# Designing a minibinder for a Bacillota winged helix-turn-helix protein

The surface covered by this binder is largely helical, with one part near the target's N-terminus and another along its C-terminal stretch. It mixes aliphatic and aromatic side chains with polar and charged ones. The target is a winged helix-turn-helix domain-containing protein from Bacillota, and the sequence may represent just one domain.

Target sequence: MKHREENDVFFAIADSTRRDILGMLSNGNLALKDISNNFEITRTAVSKHLRILQAANLIESYKIGRNTIYQISPKPLMEVQEWLQTYSEFWDEKLNNLKNFVENNDF

The starting binder has three helices and 68 residues: RIRIDDGFFRFNRSASRVIARTRSTGGDDELAELVATVATVVTIRALVNGDRALFARVDELLRRLLRS

Backbone model:
């Protein structure tokens, strides 16, 4: 069961729209309307992204009146960050690979 | 909760642009996967630790790559 948590989080944040949503929610709780107004995609497509994030436990929702409000839940990210720190050499390698690739393609 | 500045969103746009450009030119899937992996890890560190220096540095690398 625990093996899926890291994979669920990585899958959930592999998409740039979902990373933006998490960044927005890190700065404050937002209604669906407020989230979707920042994107060129449909409100339905934004809702699908929110369901993926919610299934990974990265966000939660609650009601205020007729509005559904979303908030970030950082616990799964903290767990993955702890895991990444255990494998810090792997992360350093990936960052160095990007740096080396950029330097080899620089003019 | 960690406050996220505009640098994070710029970084994320730069990563998306590199991946999209690489895929549209029939380019190196290995590069696109590397950038996606880096973006995921940088996002985790930004949201958990606020590591602004990291995503600013990665954004600079990605913008250099876009110029090449």
């Amino acid at each position: 069961m625990k093996h899926r948590e890291e994979n669920d989080v990585f899958f959930a944040i592999a998409d740039s729209t979902r990373r933006d949503i998490l960044g927005m929610l890190s700065n404050g709780n937002l209604a669906l309307k407020d989230i979707s107004n920042n994107f060129e995609i449909t409100r339905t497509a934004v809702s699908k992204h929110l369901r993926i994030l919610q299934a990974a436990n990265l966000i939660e929702s609650y009601k205020i009146g007729r509005n559904t409000i979303y908030q970030i839940s950082p616990k799964p990210l903290m767990e993955v960050q702890e895991w990444l720190q255990t494998y810090s050499e792997f992360w350093d390698e990936k960052l160095n690979n990007l740096k080396n690739f950029v330097e080899n393609n620089d003019f | 909760r960690i406050r996220i500045d505009d640098g994070f969103f710029r970084f994320n746009r730069s990563a998306s642009r590199v991946i999209a450009r690489t895929r549209s030119t029939g380019g190196d899937d290995e590069l696109a996967e590397l950038v996606a992996t880096v973006a995921t890890v940088v996002t985790i560190r930004a949201l958990v630790n606020g590591d602004r220096a990291l995503f600013a540095r990665v954004d600079e690398l990605l913008r250099r790559l876009l110029r090449s």

All structures here are computed, and each mutation's effect is inferred from the modelled interface rather than measured. Mutations are always in the binder, and each variant is compared with the parent sequence, the best design up to that point.

## R64Q

R64Q leaves predicted affinity essentially unchanged. In the binder's third helix, Arg64 lies against target Val102 and forms a salt bridge with target Asp106. Glutamine keeps only the Val102 contact, suggesting that the charge pair is dispensable. The parent sequence stays.

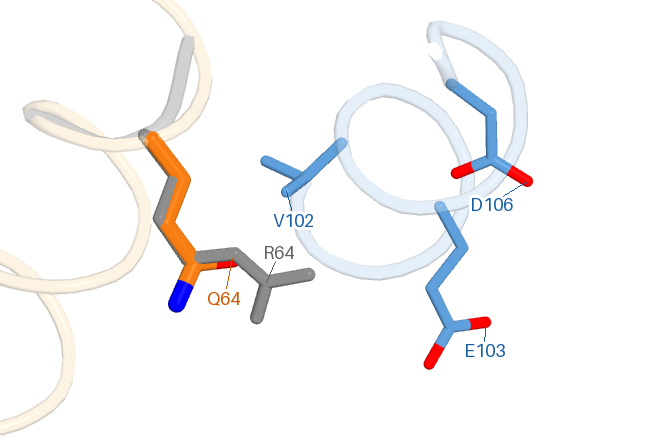
R64Q is shown near Val102, Glu103 and Asp106, with the old side chain gray, the new one orange and target residues blue. Here and below, any dashes link polar atoms that lie close in one sampled model; the discussion ignores those that don't recur across predictions.

## L47M/S68Y

With L47M/S68Y, predicted affinity decreases sharply. Methionine in the second helix retains leucine's contacts with target Leu22 and Leu77, while the C-terminal tyrosine rests on target Asp106. Binder Ile2 loses its backbone hydrogen bond to target Ser26. Neither mutation is isolated, and both are dropped.

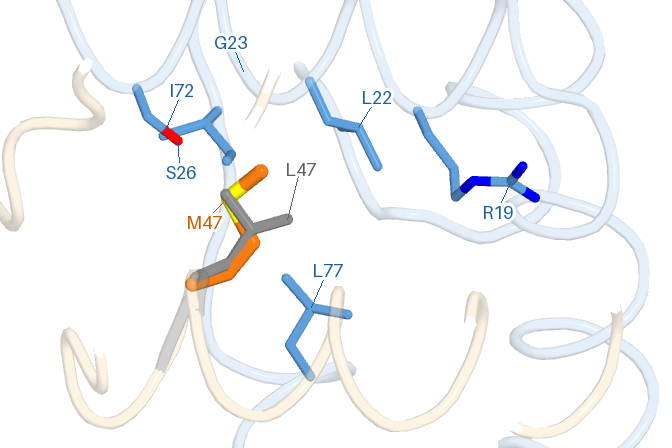
L47M is shown with target residues including Leu22 and Leu77.

## L34R/L47M

The predicted effect of L34R/L47M is strongly negative. Leu34, in the binder's second helix, sits against target Lys94, Asn97 and Leu98, whereas arginine only grazes Asn97. Met47 again keeps its partners, and the Ile2 hydrogen bond again disappears. Its recurrence makes L47M a suspect, though arginine near the target's lysine could also be unfavorable.

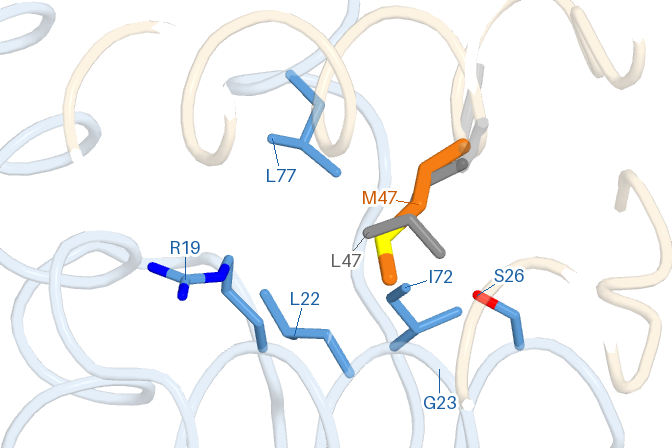
L47M is shown among target Arg19, Leu22, Ser26, Leu77 and their neighbors.

## L34Y/L54F

L34Y/L54F decreases predicted affinity. Tyr34 contacts target Lys94 and Leu98 and hydrogen-bonds to the Lys94 backbone. In the third helix, Phe54 settles against target Leu95, which leucine hardly reached. Binder Val38, however, loses target Leu98. The rings may disturb neighboring packing, and neither is kept.

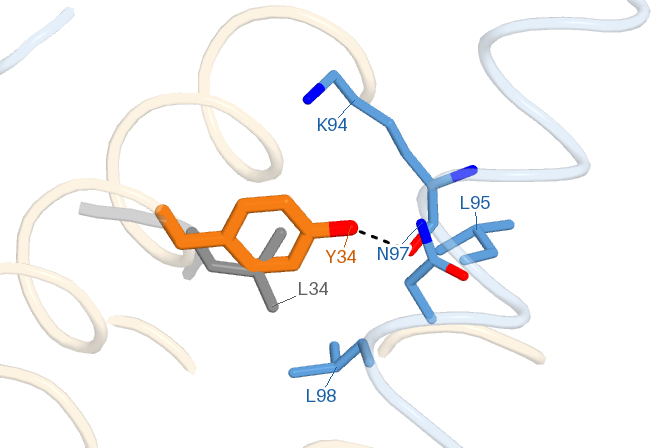
L34Y is shown beside target Lys94, Leu95, Asn97 and Leu98.

## F8K/F9L

For F8K/F9L, predicted affinity decreases greatly, and the model cannot place the binder reliably. In the parent sequence, these first-helix phenylalanines cover target Arg19, Asp20, Gly23 and Met24. Glycine leaves room for a ring to lie close to the target helix, a fit that lysine and leucine may not reproduce.

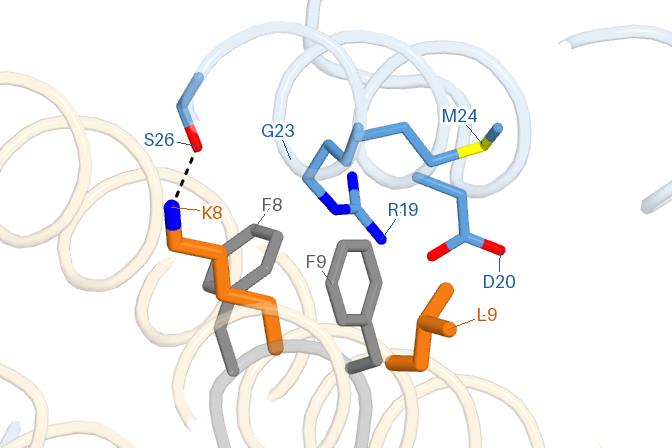
F8K and F9L are shown with target Arg19, Asp20, Gly23, Met24 and Ser26.

## F9L/I19V/L31T/A56D

F9L/I19V/L31T/A56D has a strongly negative predicted effect, again leaving the binder's placement uncertain. In the parent sequence, binder Leu31 contacts target Phe101, while binder Ile19 and Ala56 have no consistent target partner. F9L is common to both uncertain complexes, which suggests that the ring matters without proving it.

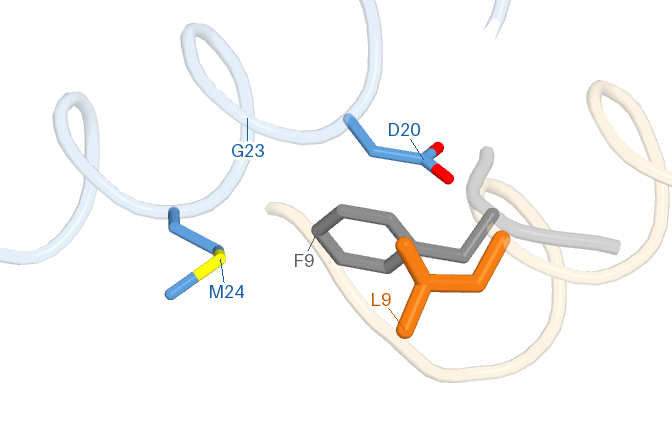
F9L is shown next to target Asp20, Gly23 and Met24.

## L47F

Predicted affinity decreases with L47F alone. The ring keeps target Leu22 and Leu77 and also reaches Gly23, Ser26 and Ile72, but binder Ile2 loses its hydrogen bond to Ser26. As with methionine, the replacement may crowd the binder's N-terminal loop despite being hydrophobic. Leu47 stays.

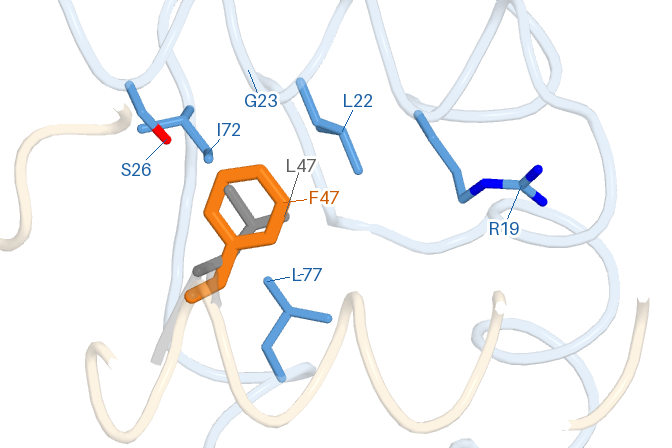
L47F is shown with target Leu22, Gly23, Ser26, Ile72 and Leu77.

## T40V

T40V increases predicted affinity. Thr40, in the binder's second helix, faces target Phe10 and Ile13. Valine keeps both and adds Ala14, although binder Ile44 loses Phe10. Exchanging a hydroxyl for a methyl preserves the branched shape and probably suits this nonpolar patch better. This variant becomes the parent sequence.

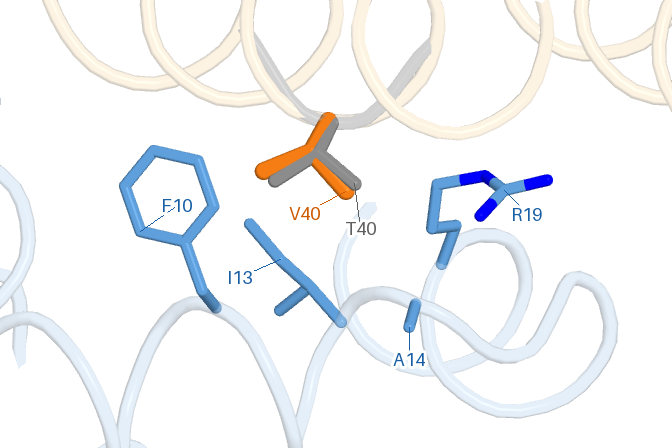
T40V is shown against target Phe10, Ile13, Ala14 and Arg19.

## R1I/N49Q

The predicted effect of R1I/N49Q is negative. Ile1 gives up arginine's hydrogen bond to target Asn29 and lies against target Ser26, Ile72 and Pro74. Gln49, in the second helix, hydrogen-bonds to target Gln81, which asparagine only brushed. These gains come with another loss of the Ile2 backbone bond, a possible cause of the decline. Both mutations are dropped.

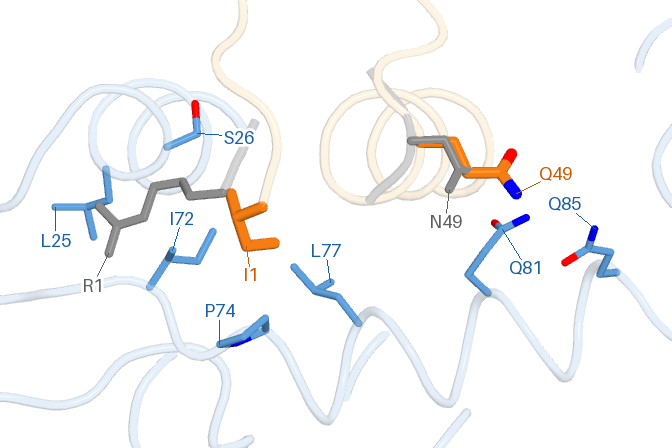
R1I and N49Q are shown with target residues including Ser26, Ile72, Pro74 and Gln81.

## L34Q

L34Q is about neutral for predicted affinity. Glutamine holds none of leucine's contacts with target Lys94, Asn97 and Leu98, and binder Leu62 also loses Leu98. Lost packing at position 34 therefore seems insufficient to explain the earlier L34R/L47M result. Leucine is retained.

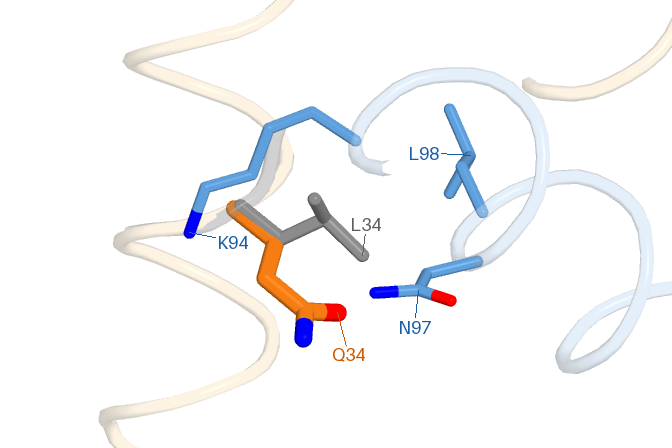
L34Q is shown near target Lys94, Asn97 and Leu98.

## T22A/V38I

With T22A/V38I, predicted affinity increases. At the first helix's position 22, threonine had no consistent partner, but alanine meets target Phe107, and binder Arg21 gains a hydrogen bond to that residue's backbone. In the second helix, Ile38 contacts target Lys94 and Leu98, where valine touched Leu95 and Leu98. A closer fit at the target's C-terminus may explain the gain, though the mutations cannot be separated. Both enter the parent sequence.

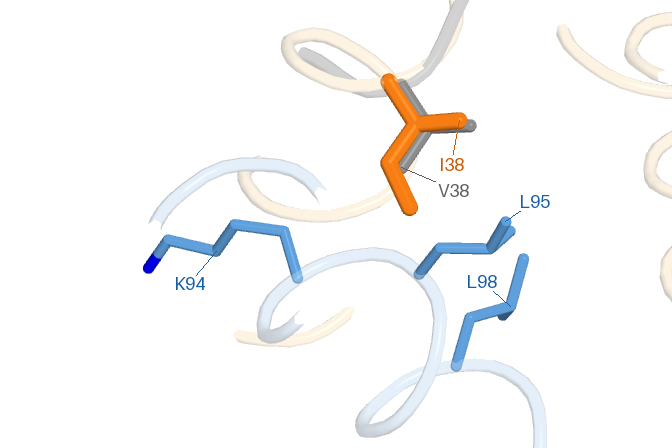
V38I is shown beside target Lys94, Leu95 and Leu98.

## S68N

S68N makes no appreciable difference to predicted affinity. The binder's terminal serine hydrogen-bonds to the backbone of target Phe107, while asparagine only skims that region. A bond between two chain ends may be too mobile to contribute much. Serine stays.

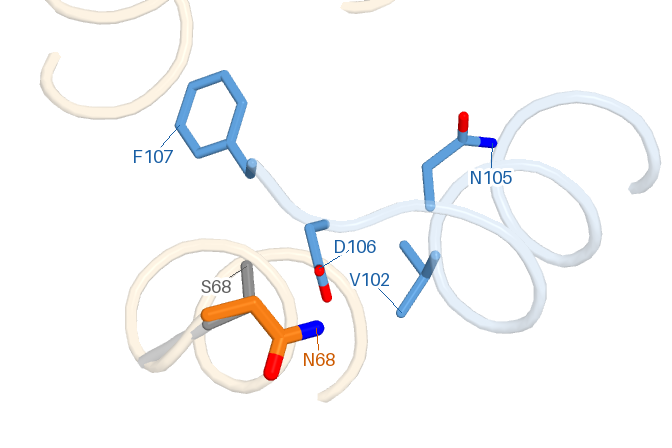
S68N is shown with target Val102, Asn105, Asp106 and Phe107.

## R1H

Predicted affinity holds steady with R1H. Histidine loses the hydrogen bond to target Asn29 and makes only glancing contact with target Ser26. Arginine's interactions thus appear optional and are unlikely to account for the R1I/N49Q result. The parent sequence is unchanged.

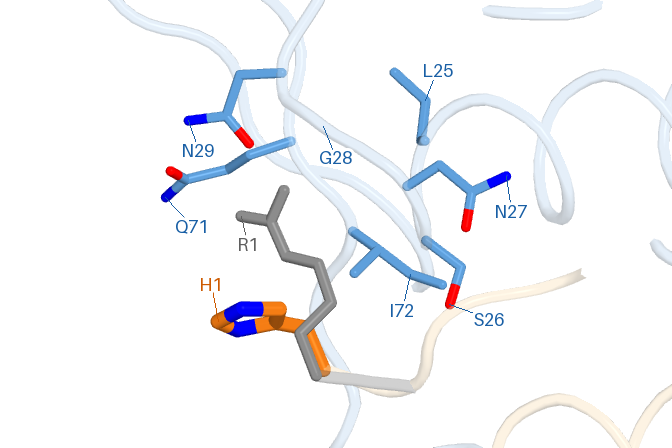
R1H is shown near target Ser26, Asn29 and surrounding residues.

## S14H

The predicted effect of S14H is negligible. Neither residue at this first-helix position consistently touches the target. Binder Arg21 and Leu31 lose their contacts with target Phe107 at no evident cost, so those individual interactions may be minor. The variant is not adopted.

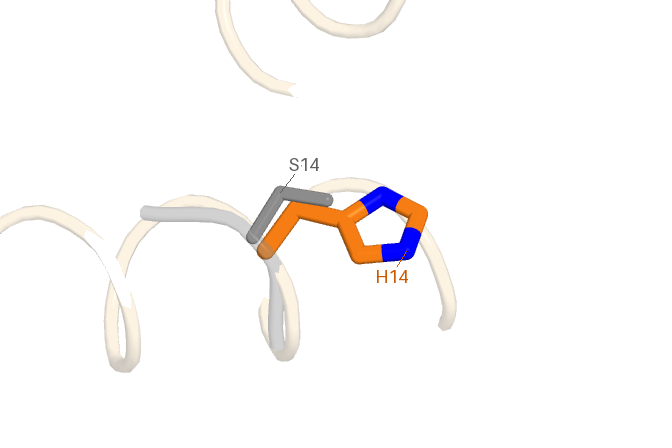
S14H is shown with no target residue close enough to draw.

## S14H/S16D/R45K/F55V

S14H/S16D/R45K/F55V has a positive predicted effect. Binder Asp16 preserves serine's hydrogen bond to target Ser16, while His14 and Val55 have no consistent target partners. In the second helix, Lys45 hydrogen-bonds to target Gln81 and lies against Trp91, both scarcely touched by arginine. Binder Thr37 also gains target Phe90 and Lys94, and binder Val41 gains target Phe10.

Closer seating of the second helix is a plausible explanation. S14H alone was neutral, but the other contributions remain unresolved. All four mutations enter the parent sequence.

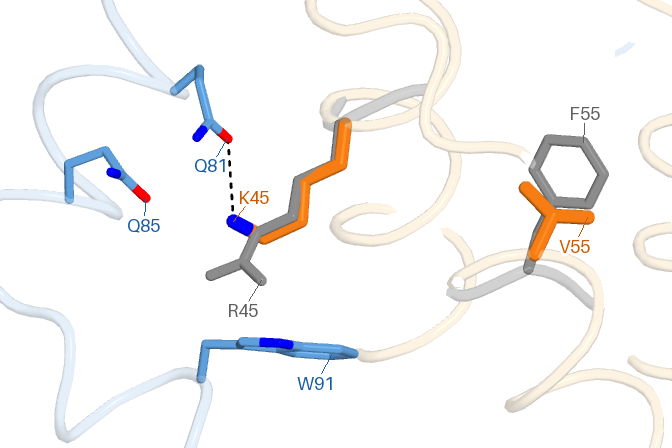
R45K and F55V are shown with target Gln81, Gln85 and Trp91.

## R1N

R1N leaves predicted affinity about level. Asparagine loses the bond to target Asn29 and only brushes target Leu25, Ser26 and Ile72. Like histidine, it points to a tolerant N-terminal side chain. Arg1 remains.

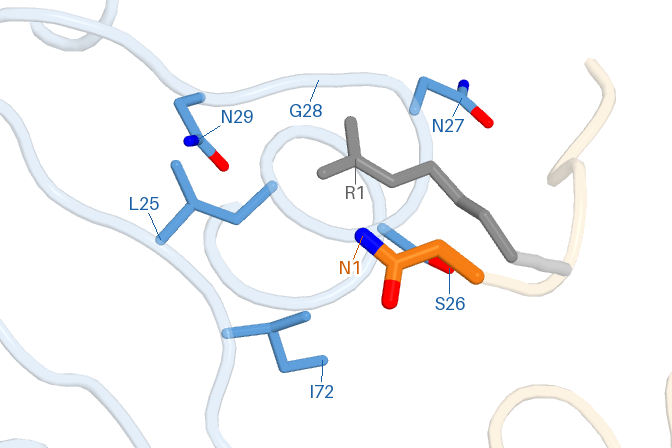
R1N is shown among target Leu25, Ser26, Asn29 and Ile72.

## The resulting design

The best design carries S14H/S16D/T22A/V38I/T40V/R45K/F55V. Its modelled interface is confident, and its predicted affinity is far higher than that of the starting binder.

Final sequence: RIRIDDGFFRFNRHADRVIARARSTGGDDELAELVATIAVVVTIKALVNGDRALVARVDELLRRLLRS

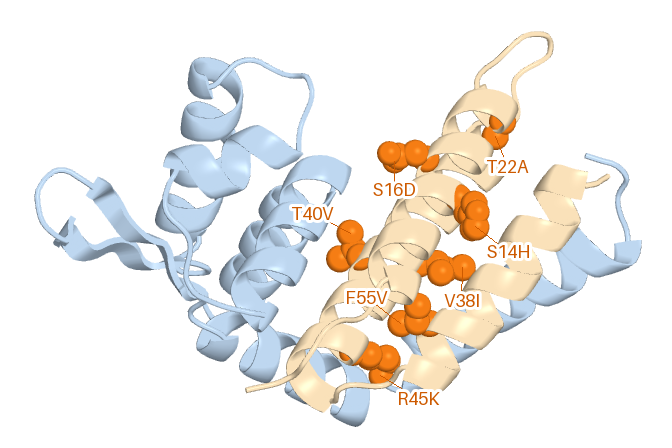
The final complex is shown with the target pale blue, the binder pale orange and the mutated side chains as orange spheres.

## What the predictions favor on this surface

The predictions favor a largely aliphatic second helix at the center of the interface. The clearest preferences are valine over threonine at binder position 40, against target Phe10 and Ile13, and leucine over phenylalanine at 47, against target Leu22 and Leu77. Binder Val41, Ile44 and Val48 complete this face, while Leu61 and Leu65 cover the region around target Val102, though none of these was varied.

Binder Ala22 near target Phe107, Ile38 near Leu98 and Lys45 near Gln81 and Trp91 are worth keeping, with support only from combined mutations. On the other flank, the models favor retaining binder Phe8 and Phe9 over target Gly23, along with the backbone bond from binder Ile2 to target Ser26.

Binder positions 1, 14, 34, 64 and 68 each tolerate a polar replacement with little predicted change. The changes to avoid are methionine or phenylalanine at 47, loss of the first-helix rings, and paired aromatics at 34 and 54. On this surface, extra contacts from a larger side chain do not reliably increase predicted affinity.